User: The target is pantoate--beta-alanine ligase from Roseomonas gilardii.

Target sequence: MRMQEGFVVLSSAVGSAAKAGEIARALVSARQAALGGERDAEVLRRLIRDRVGQEPRLQLDYASIADAATMEELRTITPEALALVAARLGRTRLLDNMRLMAPG

Starting nanobody, numbered sequentially: QVQLQESGGGLVQAGGSLRLSCAASGTTFKVFYMGWYRQAPGKERELVAGISDNGNTKYADSVKSRFTISRDNAKNTVYLQMNSLKPEDTAVYYCAAELDSDDNYEYWGQGTQVTVSS

This is the structural model for those sequences.
């Protein structure tokens, strides 16, 4: 049993689902830039922050780009780069993560 | 190669207390759901306590009110305070880290032995 089971993380409630989509689209934007050749993790973190920031009701908690094997924050992305986002919509916490590089 | 190192295990008499610690490597500790699992000989590994990235907790029924999980993100450390220990709490205790993800991202420590004698 995974320990995150049983925590209230995401809801299918109206509004929450729409804002979860905004987080997913921010991650897709960073992935598209990475697939297009961007390797600077700070540029990619900024893309995520800027996209989430277009929605005034979301409050970003973090946007990280880390190597999934070591979970060290990256300056230059690696084949294991994983983007992670957490934001709040009021009292609701919304989380998502996405690999930035194609699996080998 | 996320490294999780447990400490604080040992031998304690029934009714006693122990505090387990788990130090994590890496600079993104704040993203993890952290937990303690235990495994007694001949039994399956079971979740004892979990703490979400923002501090929400959950406990196995068998340890409720006796055990407390907490985290210190500045020290990259999760703790398990174990009070009112019983012989049935005897097990190897494992620290684990997970991401809340559709994919499996989970990382495990090597375990620390807790033995509760009567």
């Amino acid at each position: 049993m995974r320990m995150q089971e049983g925590f209230v993380v995401l809801s299918s409630a109206v509004g929450s689902a729409a804002k979860a989509g905004e987080i997913a689209r921010a991650l897709v934007s960073a992935r598209q830039a990475a697939l297009g050749g961007e390797r600077d993790a700070e540029v990619l973190r900024r893309l995520i922050r800027d996209r989430v920031g277009q929605e005034p009701r979301l409050q970003l908690d973090y946007a990280s780009i880390a190597d999934a094997a070591t979970m060290e924050e990256l300056r230059t992305i690696t084949p294991e780069a994983l983007a992670l986002v957490a934001a709040r919509l009021g009292r609701t916490r919304l989380l998502d993560n996405m690999r930035l590089m194609a699996p080998g | 190669q996320v490294q999780l190192q447990e400490s604080g295990g040992g031998l304690v008499q029934a009714g006693g207390s122990l505090r387990l610690s788990c130090a994590a490597s890496g600079t993104t500790f704040k993203v993890f759901y952290m937990g303690w699992y235990r495994q007694a000989p001949g039994k399956e590994r079971e979740l004892v306590a979990g703490i979400s990235d923002n501090g929400n907790t959950k406990y196995a029924d068998s340890v409720k009110s006796r055990f407390t999980i907490s985290r210190d993100n500045a020290k990259n450390t999760v703790y398990l305070q174990m009070n009112s220990l019983k012989p049935e709490d005897t097990a190897v205790y494992y620290c684990a880290a997970e991401l809340d993800s559709d994919d499996n991202y989970e990382y495990w420590g090597q375990g620390t032995q807790v033995t509760v004698s009567s």

Advisor: All structures and binding outcomes here are predictions, with no experimental measurements behind them.

User: Are phenylalanine in place of the binder's Gly35 and asparagine in place of Lys58 bad news for binding?

Advisor: Yes, predicted binding is far worse. Gly35 only grazes target Met3, while Lys58 hydrogen-bonds to that residue's backbone and rests against it and target Phe7. The variant cannot be placed reliably, so crowding by the ring and loss of the lysine's reach are only possibilities. The starting design remains the template.

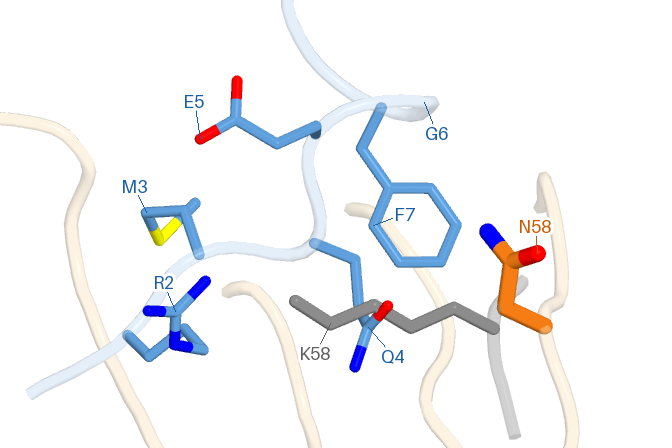
Asparagine in place of Lys58 near target Met3 and Phe7, with the old side chain gray, the new one orange and target residues blue. Here and below, any dashes link polar atoms that lie close in one sampled model; the text goes by what most predictions agree on, which may be fewer bonds.

User: Is it true that glutamine in place of Asn56, with glutamate in place of Asp102, weakens binding?

Advisor: Yes, modelled binding is weaker. Asn56 lies against target Phe7, and Asp102 skims target Arg2. Both substitutions merely add a methylene, and without a dependable pose the contacts don't explain the loss.

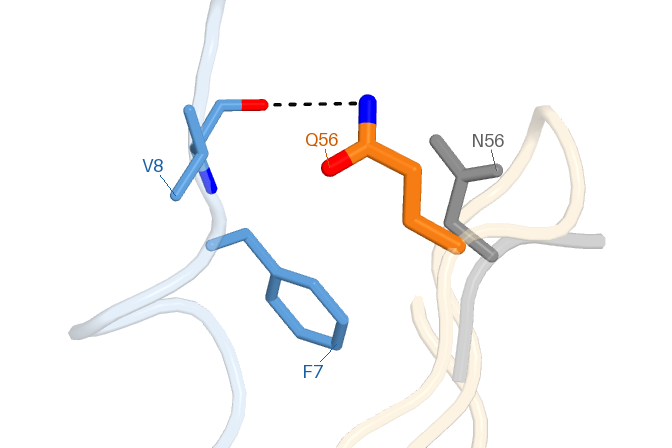
Glutamine in place of Asn56, beside target Phe7 and Val8.

User: In which direction do threonine in place of Gly26 and valine in place of Gly50 push binding?

Advisor: Upward, in the prediction, and this becomes the template. Both glycines hardly meet the target. Now Thr26 in CDR1 hydrogen-bonds to the backbone of target Met71, and Val50 in CDR2 sits against target Leu10 and Val14.

The pose shifts: binder Tyr33 gains target Leu10 and Ser11, while binder Val2 and Thr27 lose backbone hydrogen bonds to target Ala69 and Met71, respectively. Covering a hydrophobic patch plausibly helps, though either substitution may contribute.

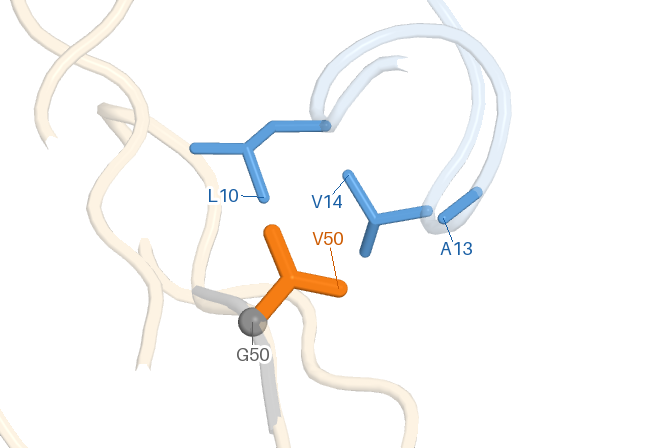
Valine in place of Gly50 near target Leu10, Ala13 and Val14, with the old binder laid onto the new pose.

User: With arginine in place of Gly35 and glutamate in place of Asp102, would the binder hold on more firmly?

Advisor: No, it is predicted to hold far less firmly. In the template, Gly35 brushes target Leu10, and Asp102 forms a salt bridge with target Lys19. A bulky charge may suit that leucine poorly, but no trustworthy pose shows this.

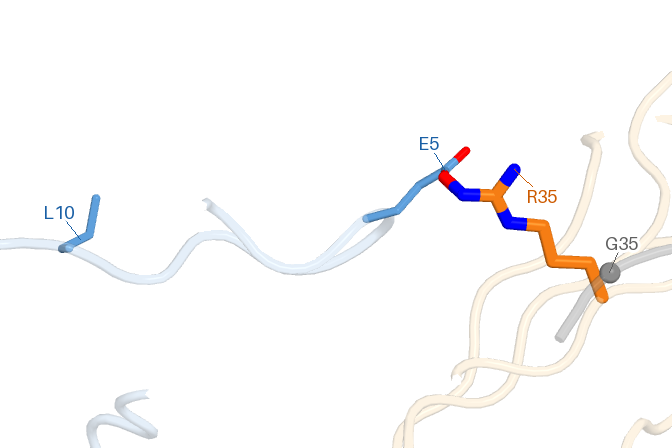
Arginine in place of Gly35, near target Glu5 and Leu10.

User: Would serine in place of Thr28, with tyrosine in place of Phe32, count as affinity-maturing?

Advisor: No, computed affinity erodes sharply. Thr28 hydrogen-bonds to the backbone of target Met71, and Phe32 leans on the same methionine. The variant's placement is uncertain, though removing a methyl and adding a hydroxyl could each disturb a snug nonpolar fit.

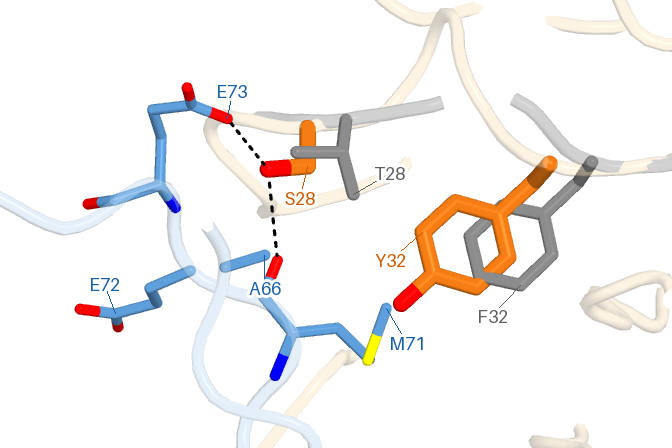
Serine in place of Thr28 and tyrosine in place of Phe32, around target Met71 and Glu73.

User: Do aspartate in place of Ser101 and glutamate in place of Asp102 undermine what the template does well?

Advisor: Yes, severely, according to the prediction. Ser101 hydrogen-bonds to target Asn97, and Asp102 pairs with target Lys19. No reliable pose emerges, but another charge may be hard to accommodate in this already acidic CDR3.

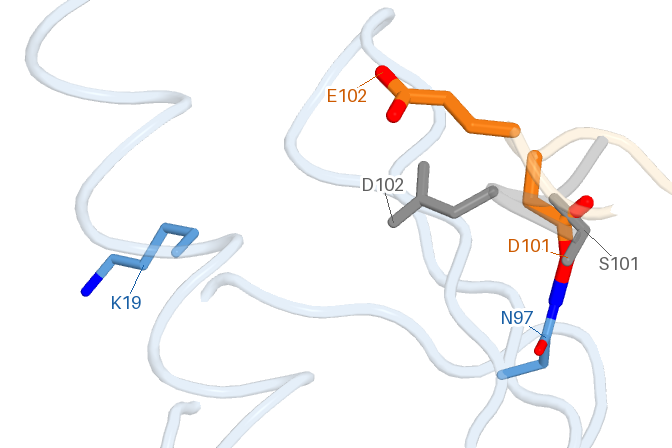
Aspartate in place of Ser101 and glutamate in place of Asp102, with target Lys19 and Asn97.

User: Is glycine in place of Val50, with aspartate in place of Ser101, bad news?

Advisor: Yes, very bad news for predicted binding. This removes the side chain covering target Leu10 and Val14 and alters the partner of target Asn97. The new contacts are uncertain, and either substitution could be responsible.

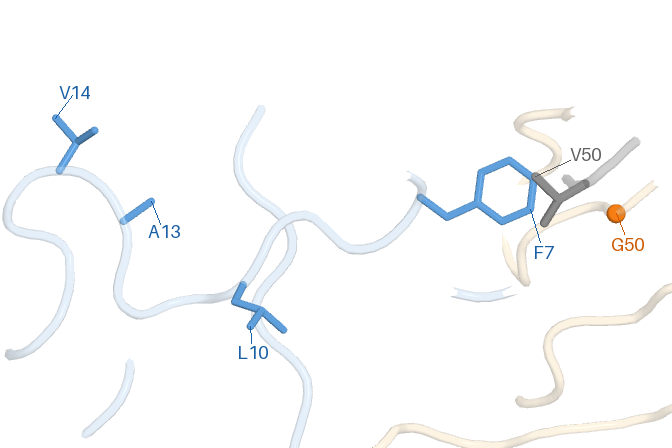
Glycine in place of Val50, near target Leu10 and Val14.

User: A colleague thinks arginine in place of Thr26, with serine in place of Asp100, binds more poorly. Is that so?

Advisor: Yes, modelled binding is poorer. The pose shifts, and Arg26 trades threonine's hydrogen bond to target Met71 for a salt bridge with target Glu72. Asp100's contacts with target Ser11, Ser16, Ala17 and Asn97 give way to a backbone hydrogen bond from Ser100 to target Gln4. Binder Thr27 also loses target Glu72 and Glu73. The new contacts apparently don't repay these losses.

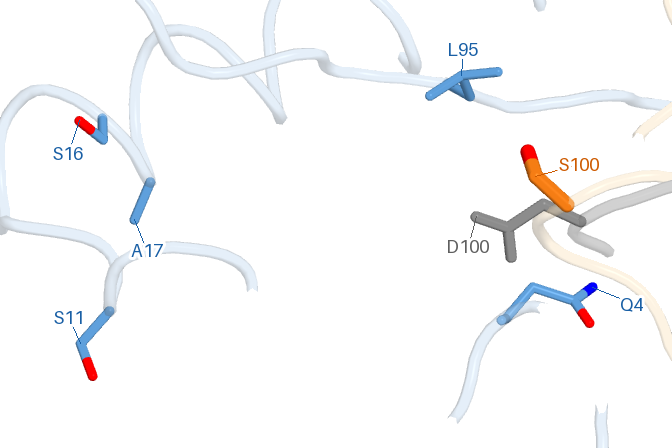
Serine in place of Asp100, with target Gln4, Ser11, Ser16 and Ala17.

User: Which way do aspartate in place of Phe32 and tryptophan in place of Asp102 push binding?

Advisor: Steeply downward, as computed. The ring against target Met71 becomes a small acid, and the charge facing target Lys19 disappears. Both look chemically mismatched, although the variant has no dependable pose to confirm it.

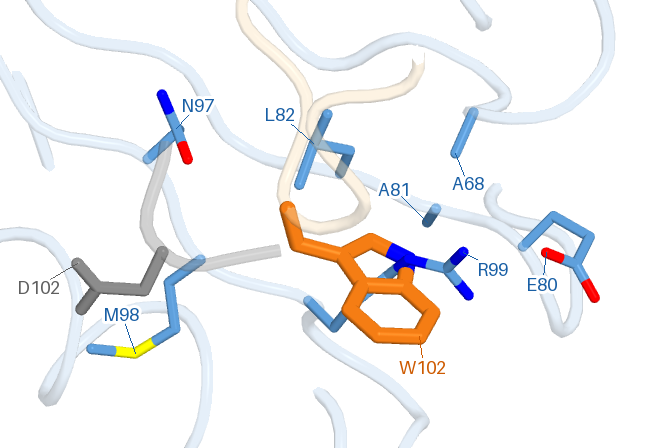
Tryptophan in place of Asp102, laid onto the earlier design's pose, near target Leu82, Asn97 and Arg99.

User: Given valine in place of Asn104 and tryptophan in place of Tyr107, would the binder grip more firmly?

Advisor: Yes, far more firmly in the prediction, making this the template. Asn104 has no steady contact, and Val104 only brushes target Gly6 and Phe7. Where Tyr107 skims target Ala68 and Met71, Trp107 settles against the methionine.

Binder Val2 regains target Thr70, though hydrogen bonds from binder Tyr33 to target Gly15 and binder Glu98 to target Ser11 are lost. A broad ring on methionine is a plausible source of the gain, but the valine may contribute.

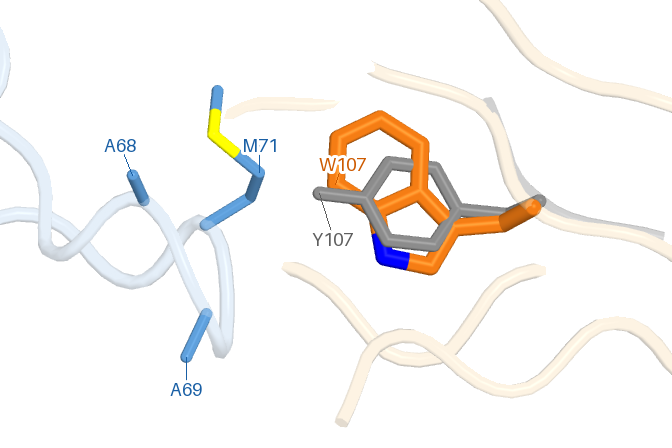
Tryptophan in place of Tyr107, beside target Ala68, Ala69 and Met71.

User: Would glycine in place of Tyr33 and methionine in place of Glu98 mature affinity?

Advisor: No, they erode predicted affinity. Tyr33 covers target Leu10, Ser11 and Val14, whereas Gly33 makes no lasting contact. Glu98 hydrogen-bonds to the backbone of target Val9 and Leu10, at the start of a helix, where acids are generally welcome. Met98 just lies against target Phe7. Either loss could matter.

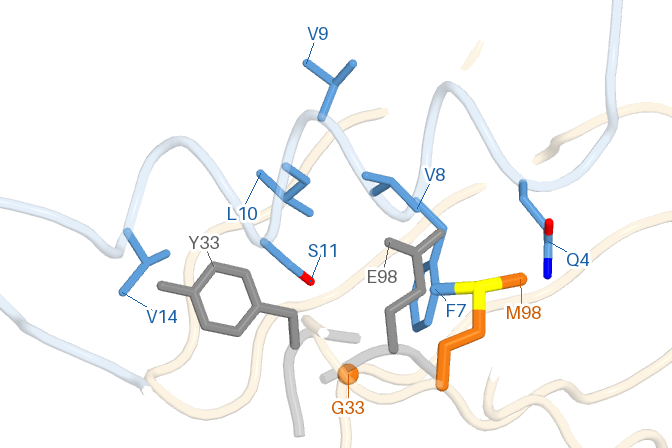
Glycine in place of Tyr33 and methionine in place of Glu98, with target Phe7, Val9, Leu10 and Val14.

User: Does phenylalanine in place of both Glu98 and Tyr105 undermine the template?

Advisor: Yes, expected binding declines. Phe98 touches target Phe7 and Leu10 without glutamate's bonds to the backbone. Phe105 keeps target Leu82 and touches target Arg99, but lacks tyrosine's hydrogen bond to it. Nonpolar contact seems a poor exchange for these polar links.

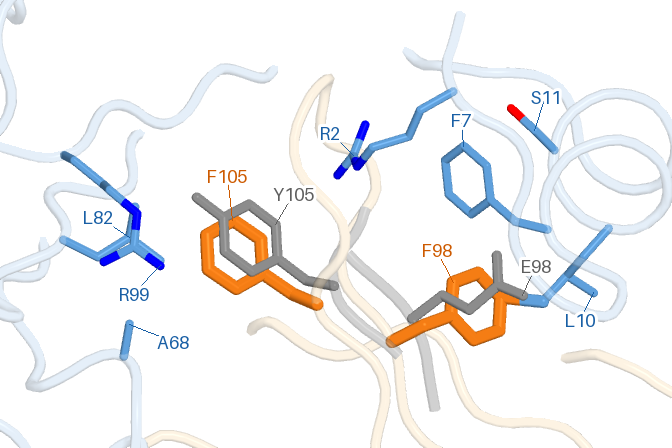
Phenylalanine in place of Glu98 and Tyr105, with target Phe7, Leu10, Leu82 and Arg99.

User: Are leucine in place of Ala96 and arginine in place of Ser101 bad news?

Advisor: Yes, modelled binding is much worse. Leu96 meets target Leu10 more fully than alanine, and Arg101 swaps serine's bond to target Asn97 for contacts with target Ser11, Ser16 and Ala17. However, binder Tyr37 loses target Leu10, and binder Asp100 loses its contact with target Ser11 and bond to Asn97. The larger side chains may displace useful neighbours.

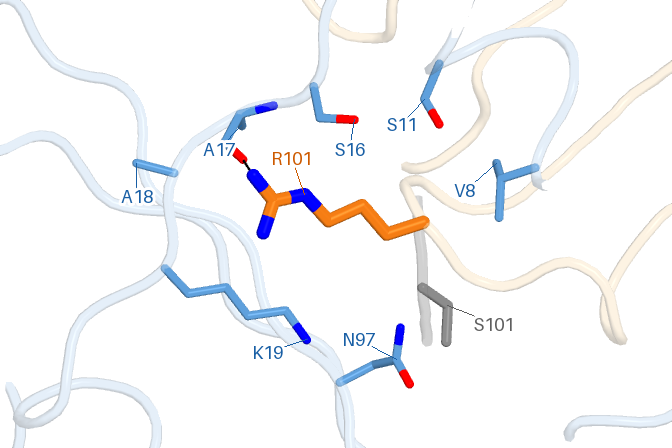
Arginine in place of Ser101, among target Ser11, Ser16, Ala17 and Asn97.

User: Is it true that valine in place of Tyr33, with threonine in place of Asp100, binds more poorly?

Advisor: Yes, that is the prediction. The pose shifts, with Val33 meeting target Met3 instead of the helix, and binder Tyr37 and Val50 losing target Leu10. Thr100 keeps target Leu95 and Asn97 and gains Leu10, but lacks aspartate's hydrogen bonds to target Ser16 and Ala17. Reduced coverage of the helix and adjoining loop may explain it.

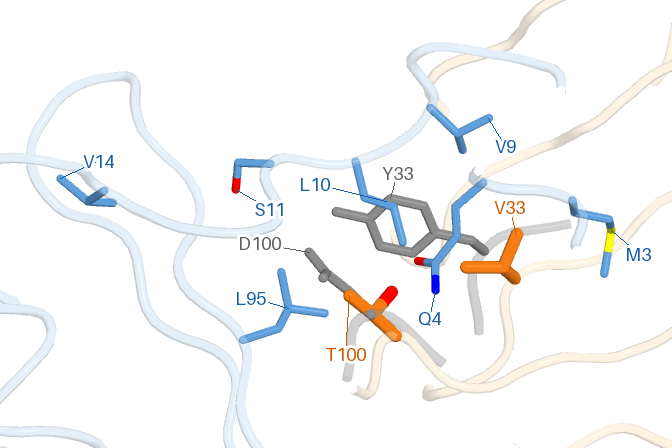
Valine in place of Tyr33 and threonine in place of Asp100, with target Met3, Leu10 and Leu95.

User: Where do isoleucine in place of Val31 and glycine in place of Val50 push binding?

Advisor: Far downward, as modelled. Ile31 keeps valine's partners, target Tyr62 and Leu84, while Gly50 gives up target Leu10 and Val14 and merely grazes Phe7. That points toward position 50, consistent with the earlier step that restores this glycine, though neither isolates it.

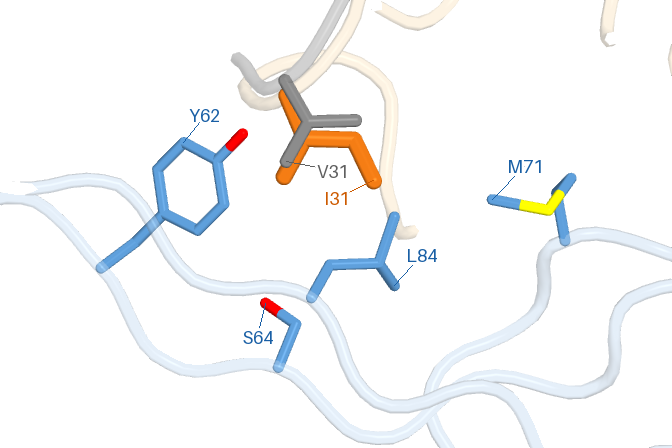
Isoleucine in place of Val31, near target Tyr62 and Leu84.

User: With arginine in place of Tyr33 and phenylalanine in place of Trp107, would the hold be firmer?

Advisor: No, the predicted hold is far weaker. Phe107 still meets target Met71, but the pose shifts and Arg33 contacts target Val8 instead of Leu10, Ser11 and Val14. Binder Tyr37 and Val50 again lose target Leu10, suggesting that uncovering the helix is costly.

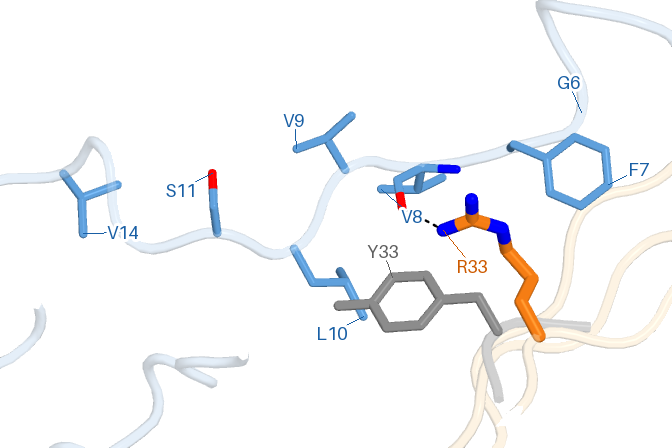
Arginine in place of Tyr33, with target Val8, Leu10, Ser11 and Val14.

User: Which design comes out best?

Advisor: The one carrying Thr26, Val50, Val104 and Trp107, predicted to bind far better than the start, with a confidently modelled interface: QVQLQESGGGLVQAGGSLRLSCAASTTTFKVFYMGWYRQAPGKERELVAVISDNGNTKYADSVKSRFTISRDNAKNTVYLQMNSLKPEDTAVYYCAAELDSDDVYEWWGQGTQVTVSS

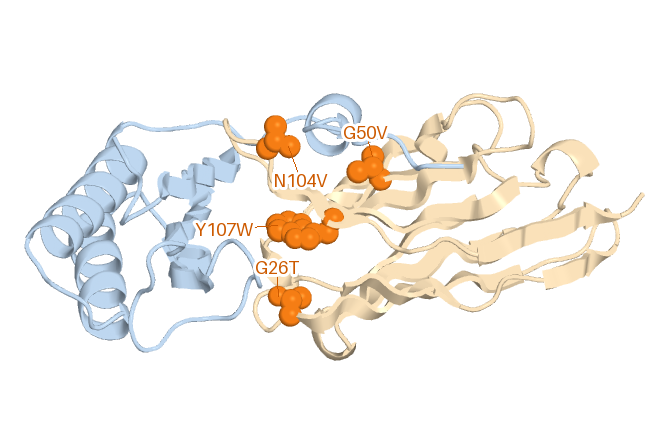
The final complex, with the target pale blue, the binder pale orange and side chains that differ from the start as orange spheres.

User: What does this target want from a binder?

Advisor: The predictions favor covering two hydrophobic areas. Target Leu10 and Val14 take aromatic and aliphatic side chains, supplied by binder Tyr33, Tyr37, Leu47 and Val50. Target Met71 and Leu84 take binder Val31, Phe32, Leu99 and Trp107, with binder threonines 26 to 28 hydrogen-bonding to nearby backbone.

They also favor a polar CDR3 network: binder Glu98 to the backbone of target Val9 and Leu10, Asp100 to target Ser16, Ala17 and Asn97, Ser101 to target Asn97, Asp102 to target Lys19, and Tyr105 to target Arg99.

Because substitutions come in pairs, individual preferences are inferences. On the binder, the predictions discourage bulk at 35, charge at 101, glycine at 50, and replacing Phe32, Tyr33 or the acids at 98, 100 and 102, even where new contacts appear.